A phenylalanine on one of the target's strands makes a good landmark for this site. Beside it runs a hydrophobic stretch of valine, alanine and proline, with helices and acidic loops nearby. The target is an AMP-binding enzyme C-terminal domain-containing protein from hard ticks (Ixodidae), and our binder was a 122-residue nanobody.

The target: MDNQVVPAEVEEILQQHPDVLQAAVVGIPHAEYGEAARAFVVLKEGVPLTTEAQVESKKRQLMEYMESLVSTPKQLHGGVEFVAAIPQTDTAKHNRRQLREAYLQKTDPESVLKETE

The starting nanobody: QVQLVESGGGLVQAGASLRLSCAASGSISKYLIRAMGWYRQAPGKQRELVAAISSYIPITNYADSVKGRFTISRDRAKNMVYLQMNSLKPEDTAVYYCNFDLYGDGKWFDSWGQGTQVTVSS

The two are predicted to dock like this:
Amino acid sequence: MDNQVVPAEVEEILQQHPDVLQAAVVGIPHAEYGEAARAFVVLKEGVPLTTEAQVESKKRQLMEYMESLVSTPKQLHGGVEFVAAIPQTDTAKHNRRQLREAYLQKTDPESVLKETE
Amino acid sequence: QVQLVESGGGLVQAGASLRLSCAASGSISKYLIRAMGWYRQAPGKQRELVAAISSYIPITNYADSVKGRFTISRDRAKNMVYLQMNSLKPEDTAVYYCNFDLYGDGKWFDSWGQGTQVTVSS
Repeated sequence: MDNQVVPAEVEEILQQHPDVLQAAVVGIPHAEYGEAARAFVVLKEGVPLTTEAQVESKKRQLMEYMESLVSTPKQLHGGVEFVAAIPQTDTAKHNRRQLREAYLQKTDPESVLKETE
Repeated sequence: QVQLVESGGGLVQAGASLRLSCAASGSISKYLIRAMGWYRQAPGKQRELVAAISSYIPITNYADSVKGRFTISRDRAKNMVYLQMNSLKPEDTAVYYCNFDLYGDGKWFDSWGQGTQVTVSS
């Protein structure tokens, strides 16, 4: 229908995935769609992610999962990012605004720490 | 505000082991954590990276001088990070600092503990 992303609907569907503990979805700028859904996902304990290849494979798996269940505007064209926890507001709700701001302010993409020397 | 507290330092003989712990407390739930690590600073030297681990994926980075001897690990549920230090050498003598790389209050920033002294005698 509309191209508008409804974060709660996408989050609910993602959280039905057997490996997903929590998900928060934000809209990010996208060249083709104007705004695309990006998912921040906390995986359940025991999901084996110890290599970059496993991480990329799991991201693709979740994107394909959504692709099979929702129309194109609701798909994860903004990608998937795994996080240890979703930051909370003062009322203990998911702080989607902070996630979006953190993503947009990344000037250094390294997730494995910088060396100081 | 996030408070980081290191523990486990001390005076040991060369060849001994120590295990450092770092606990994050306070309002950690309000911050996005990108990475955690251990840095050290010996007298007259700049602070240097010892070991780092990404907050979600256990991808690690070690200083060359500690590879094979030190192991970083974390407990995601407790917001703890650890450094197992084996085969300690006098050159490892330093103040060891815990670091969390966080997003909050509109910016990415590093949060630091107060440090714990490790002294390795020959």

Every structure, and every verdict on whether binding rose or fell, came from computation rather than measurement. Numbering is sequential along each chain and follows no antibody scheme.

At the start, binder Y56 lay against our landmark, target F82, and binder L32 against target V83, P87 and L99. Binder K30 paired with target D90, while Y103 and W108 of CDR3 rested on the target helix carrying A102 and Q105. A script made each set of edits on the best design so far, which I'll call the parent.

## Design 1: I57V, D110N

With I57V and D110N swapped in, the nanobody ended up a stronger predicted binder and became the parent. Binder V57, in CDR2, was a carbon smaller but still met target V55. Binder position 110 lost its charge and had no steady contact before or after. Binder P58 picked up target L49, while binder Y56 left target L43 and L49. These exchanges don't clearly explain the gain.

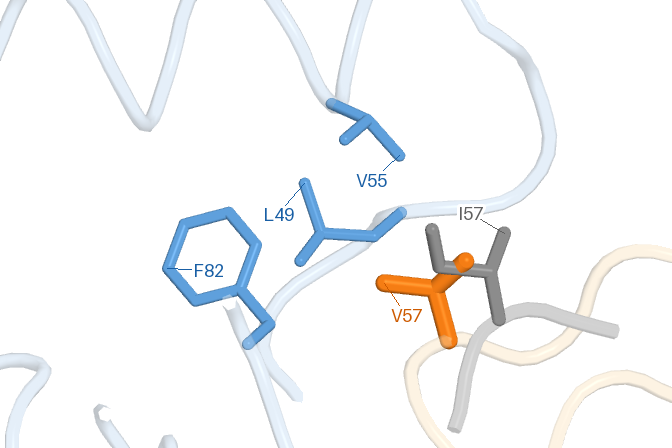
Binder I57V near target L49, V55 and F82, with the old side chain gray, the new one orange and target residues blue. Dashes in these pictures mark polar contacts in a single prediction; only those that persist from model to model count as bonds in the text.

## Design 2: L32F, R34L, W108E

The modelled interaction between the target and the L32F, R34L, W108E variant suffered badly, and no reliable pose emerged. In the parent, L32 occupied the hydrophobic patch, R34 hydrogen-bonded to target T107, and W108 covered target A102 and Q105. Crowding the patch, removing that bond or trading a ring for a charge could each have hurt.

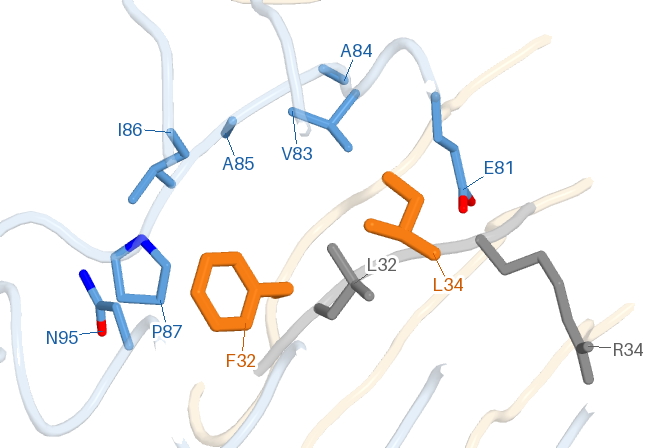
Binder L32F and R34L near target V83, A84 and P87.

## Design 3: Y31W, Y56F, Y103N

The binder bearing Y31W, Y56F and Y103N was predicted to underperform the parent by far, and could not be placed with confidence. Binder Y31 had only grazed the target, and Y56F kept the ring that met target F82 and V83. I would suspect Y103N, since that tyrosine had spanned target Q98, E101, A102 and Q105, but it wasn't tried alone.

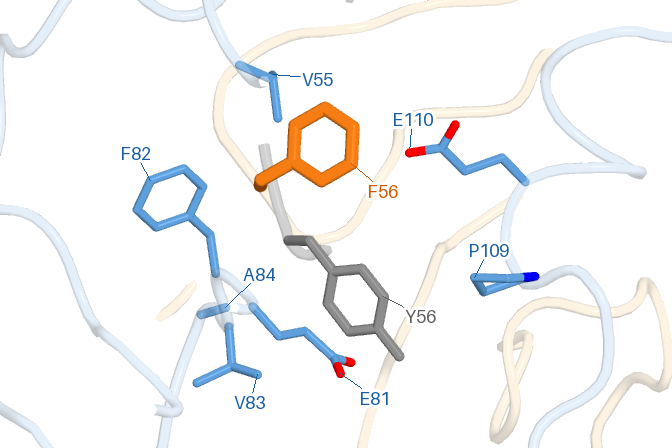
Binder Y56F, laid onto the parent's pose, near target F82 and V83.

## Design 4: S55N, K107R

Computed binding after S55N and K107R was far worse than the parent's. Binder S55 had brushed target A84, and asparagine added a hydrogen bond to that residue's backbone. Binder position 107 skimmed target Q105 either way. Notice that a new bond guaranteed nothing; the contacts leave this loss unexplained.

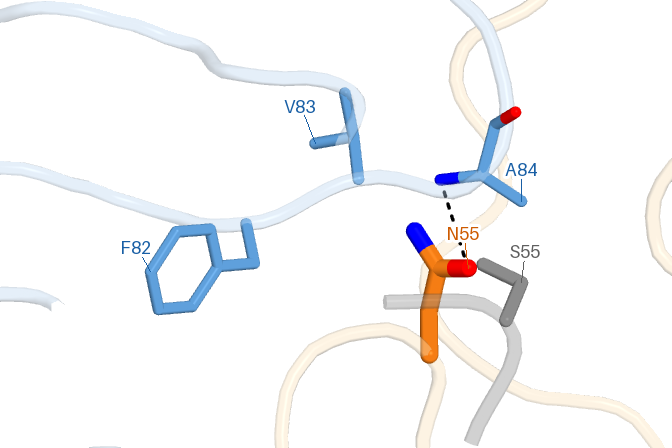
Binder S55N beside target F82, V83 and A84.

## Design 5: R34M, Y103N

Relative to the parent, R34M with Y103N was expected to bind far worse, and its pose was uncertain. Methionine could not reproduce the arginine's hydrogen bond to target T107, and asparagine offered the target helix much less surface than tyrosine. Either loss may have mattered.

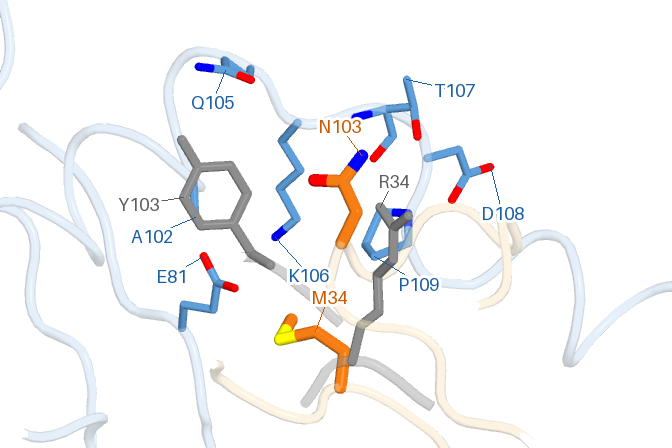
Binder Y103N and R34M, laid onto the parent's pose, near target A102, Q105 and T107.

## Design 6: R34S, Y56M

Swapping in R34S and Y56M left a much weaker predicted binder, with no dependable pose. Serine probably lacked the reach to target T107 and P109, while methionine replaced a flat ring against target F82 and V83 with a flexible chain.

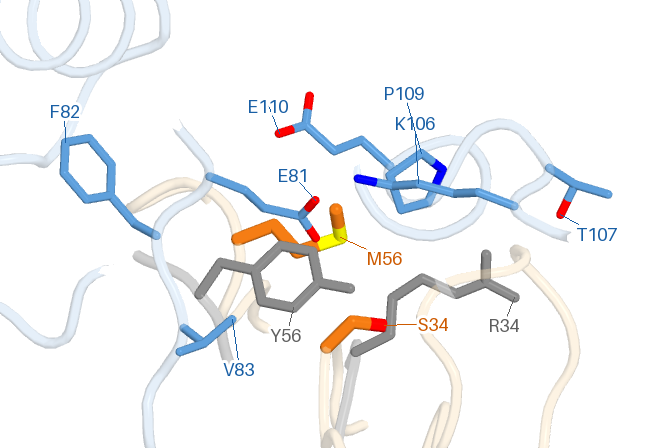
Binder Y56M and R34S, laid onto the parent's pose, near target F82, V83 and T107.

## Design 7: L32F, Y103W

The computed interaction with the L32F, Y103W variant suffered heavily, and its placement was unresolved. Both edits enlarged side chains already in close contact, one with target V83, P87 and L99, the other with the target helix. Perhaps at least one of those surfaces had no room to spare.

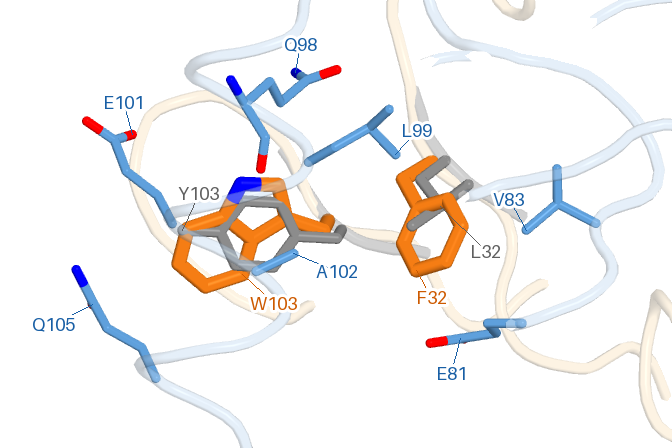
Binder L32F and Y103W near target V83, L99, A102 and Q105.

## Design 8: S55G, T60G

The binder bearing S55G and T60G outperformed the parent in the predictions, and both edits were carried forward. G55 only brushed the target around A84, and binder position 60 still had no steady partner. But the pose shifted: binder I33 formed backbone hydrogen bonds with target A84 and A85, while binder Y56 left target V83. Glycine's small size and flexibility in CDR2 may have allowed this new seating.

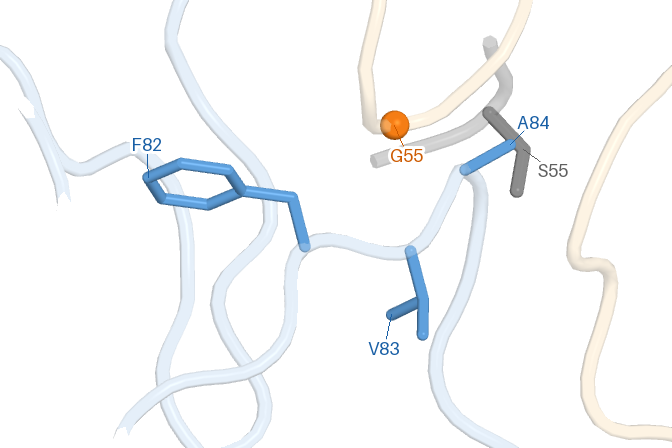
Binder S55G near target F82, V83 and A84, with the old binder laid onto the new pose.

## Design 9: G55I, K107N

Predicted binding after G55I and K107N was far below the new parent's. Binder I55 pressed against target A84, the pose moved, and binder I33 lost its backbone bond to target A85. Binder N107, like the lysine, hardly met target Q105. Bulk at 55 could explain both this and design 4, though both also changed 107.

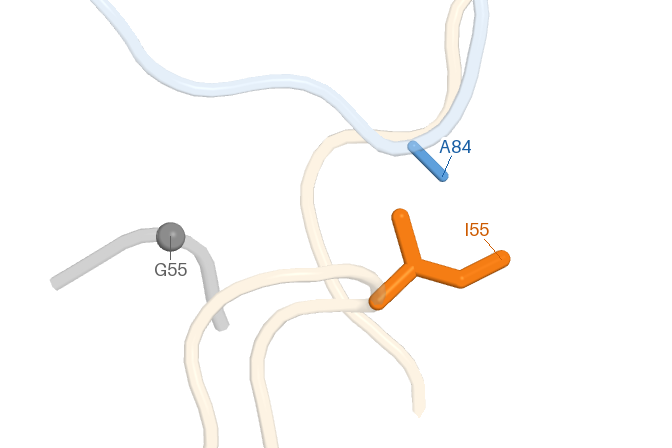
Binder G55I beside target A84, with the old binder laid onto the new pose.

## Design 10: K30G, P58A, N99D

Compared with the parent, K30G with P58A and N99D was expected to bind much worse, and gave no trustworthy pose. Binder P58 and N99 had made only glancing contact, whereas K30 had formed a salt bridge with target D90. Losing that charge pair seemed the likeliest cause.

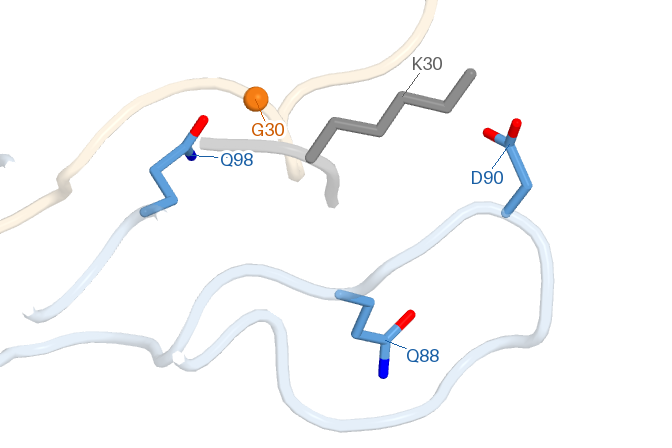
Binder K30G, laid onto the parent's pose, near target Q88, D90 and Q98.

## Design 11: L32I, V57D

With L32I and V57D swapped in, the nanobody ended up a far weaker binder in the model. Binder I32 kept target P87 and L99 and reached Q98, but gave up F40 and V83, and the salt bridge to target D90 disappeared. Binder D57 put a charge near hydrophobic target L49. Either the altered branching or that charge may have been costly.

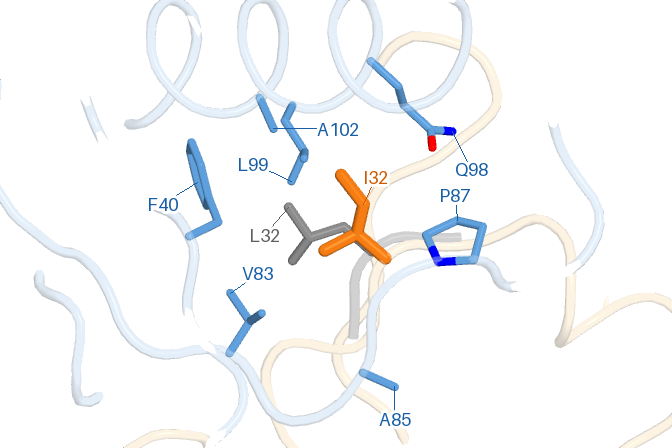
Binder L32I among target F40, V83, P87, Q98 and L99.

## Design 12: K30G, G37R

The predicted interaction between the target and the K30G, G37R variant suffered greatly. Binder G30 kept the backbone bond to target Q98 but lost the salt bridge to D90. Binder G37 had grazed target L113; arginine instead lay against target E115. The pose shifted and binder I33 let go of target A84 and A85, losses that the new contacts apparently couldn't repay.

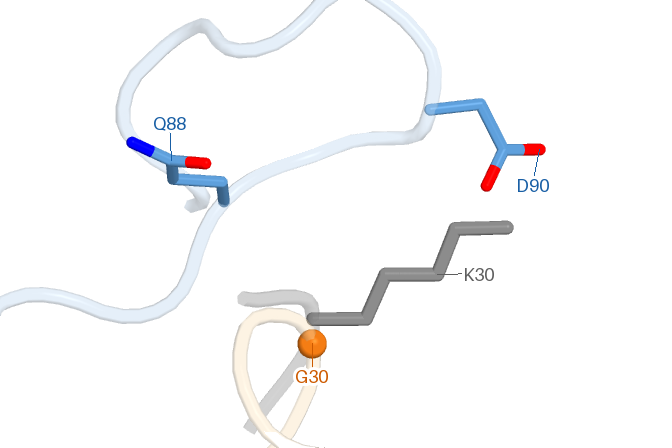
Binder K30G near target Q88 and D90.

## Design 13: I33L, N99W

The binder bearing I33L and N99W fell far short of the parent in computed binding, with no convincing pose. Binder I33 had both bonded to and nestled against target A84 and A85. Leucine might have disturbed that fit, or tryptophan might have been too large near target L113.

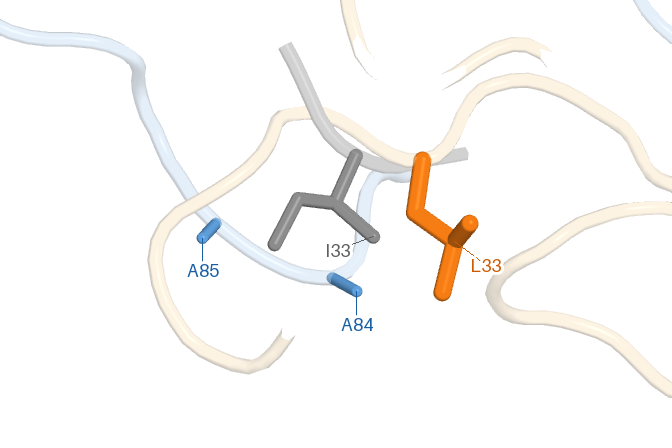
Binder I33L beside target A84 and A85.

## Design 14: L32F, I33E

Modelled binding after L32F and I33E was much worse than the parent's, and the pose was again uncertain. These CDR1 neighbours had covered the target's hydrophobic stretch. A larger ring near target V83 and P87, or a charge against A84 and A85, plausibly spoiled the match.

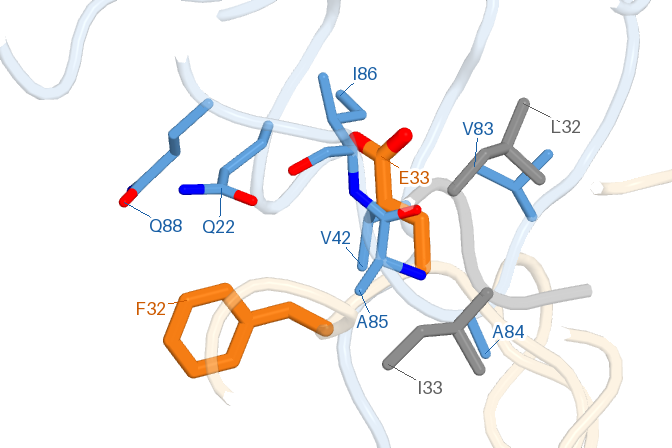
Binder L32F and I33E, laid onto the parent's pose, near target V83, A84 and A85.

## Design 15: K30L, S54T, N99R

Relative to the parent, K30L with S54T and N99R was expected to bind worse. Binder L30 kept the backbone bond to target Q98 but couldn't pair with D90, and binder T54 remained marginal near target A84. Binder R99 gained a salt bridge to target E117, which may have partly offset the one lost.

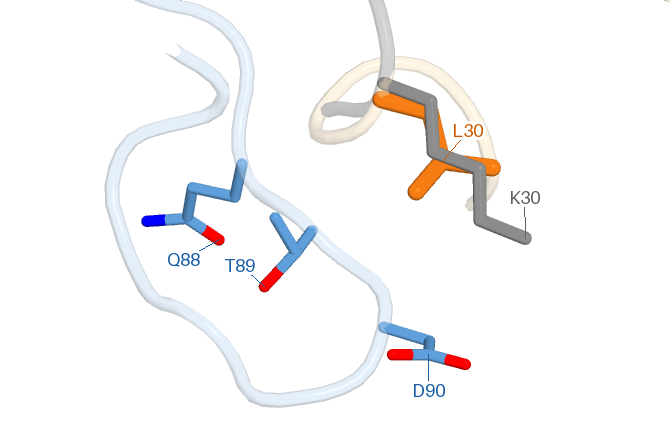
Binder K30L near target Q88, T89 and D90.

## Design 16: P58T, Y103R

Swapping in P58T and Y103R gave a weaker predicted binder. Binder T58 turned a faint contact into a hydrogen bond with the backbone of target V47. Binder R103 still bonded to target Q105 and touched A102, but no longer covered Q98 or E101, and binder W108 lost its bond to target A102. That suggested the tyrosine's broad face mattered beyond its hydrogen bond.

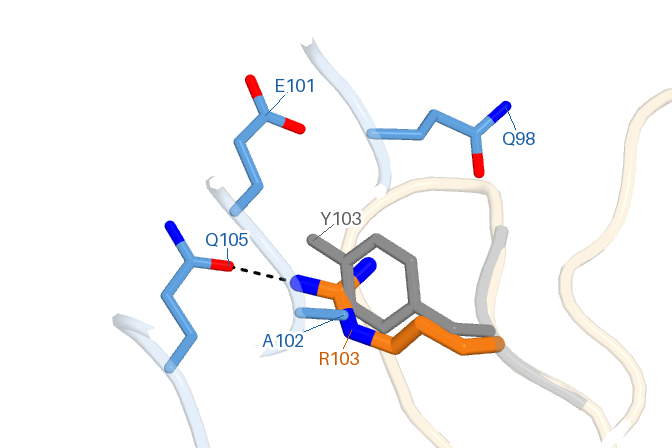
Binder Y103R against target Q98, E101, A102 and Q105.

## Design 17: I33F, Y103L

The computed interaction with the I33F, Y103L variant suffered severely, leaving no reliable structure to inspect. Phenylalanine added bulk beside target A84 and A85, while leucine removed both the ring on the target helix and the hydroxyl available to target Q105. Hydrophobicity alone apparently wasn't enough.

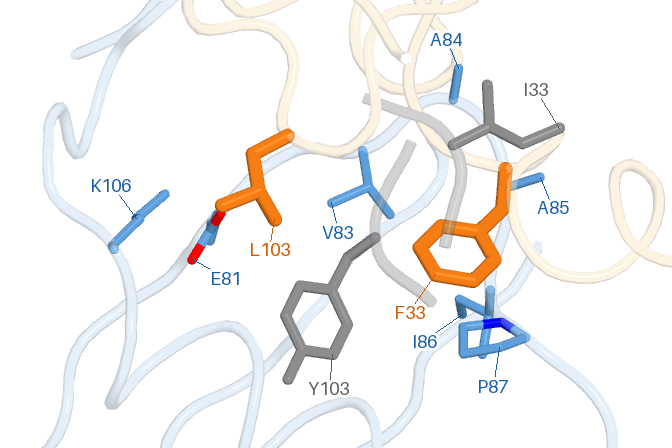
Binder Y103L and I33F, laid onto the parent's pose, with target A84, A85 and K106.

## Design 18: S29G, S54R, G55S

Predicted binding after S29G, S54R and G55S was better than the parent's, so this became the new parent. Binder S54 had merely grazed target A84, but arginine reached a salt bridge with target E52. Binder G29 kept its backbone bond to target Q88, which needed no side chain, and the restored S55 lightly touched target A84.

The pose shifted, bringing binder Y56 back to target V83 and binder V57 against target L49, while binder I33 lost its backbone bonds to target A84 and A85. The salt bridge is a tempting explanation, but the three edits came together.

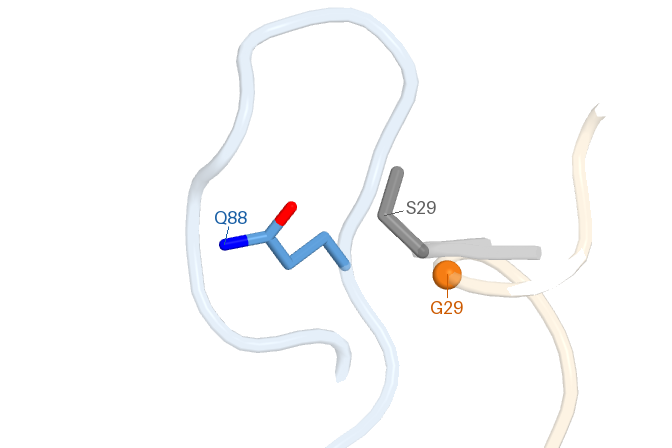
Binder S29G beside target Q88.

## Design 19: A52M, Y56H

The binder bearing A52M and Y56H was predicted to underperform the parent. Binder A52 had rested against target L113, and methionine lost that contact. Binder H56 still met target F82 and V83, though a smaller, more polar ring may have suited them less.

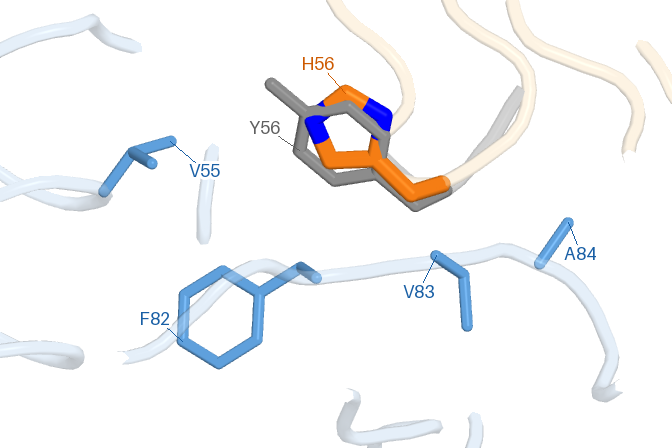
Binder Y56H near target V55, F82, V83 and A84.

## What this target wants

Design 18 was the best overall, with far better predicted binding than the start and a confidently modelled interface. It carried S29G, S54R, I57V, T60G and D110N, with position 55 back at serine.

Its sequence: QVQLVESGGGLVQAGASLRLSCAASGSIGKYLIRAMGWYRQAPGKQRELVAAIRSYVPIGNYADSVKGRFTISRDRAKNMVYLQMNSLKPEDTAVYYCNFDLYGDGKWFNSWGQGTQVTVSS

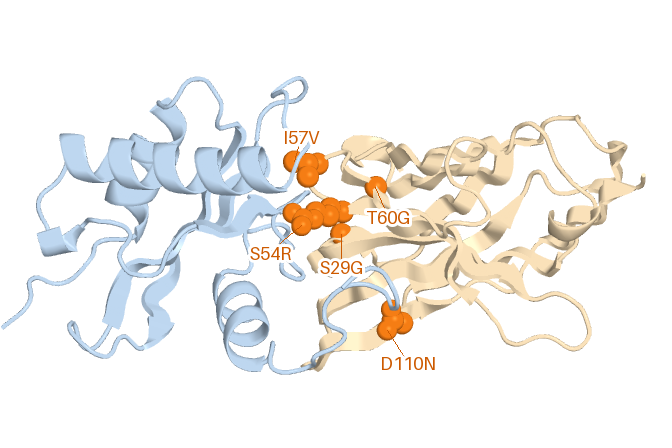
The final complex, with the target pale blue, the binder pale orange and side chains that differ from the start as orange spheres.

So what did the predictions favor? Every design combined edits, so these lessons are inferences. On the hydrophobic stretch, they favored leucine at binder 32 against target V83, P87 and L99, isoleucine next door at 33, and tyrosine at binder 56 against target F82 and V83. On the target helix around A102 and Q105, they favored binder Y103 and W108, rings that also offer hydrogen bonds.

Around that core, they favored positive side chains facing the target's acids: binder K30 with target D90, binder R54 with target E52, and binder R76, never edited, with target E45. Small residues suited binder 55, and valine suited 57.

The predictions argued against enlarging or reshaping binder 32 and 33, adding bulk at 55, putting acids at 33 or 57, and replacing K30, R34 or Y103. Above all, they favored preserving the fit of the hydrophobic core and adding charge pairs around it without giving up existing ones.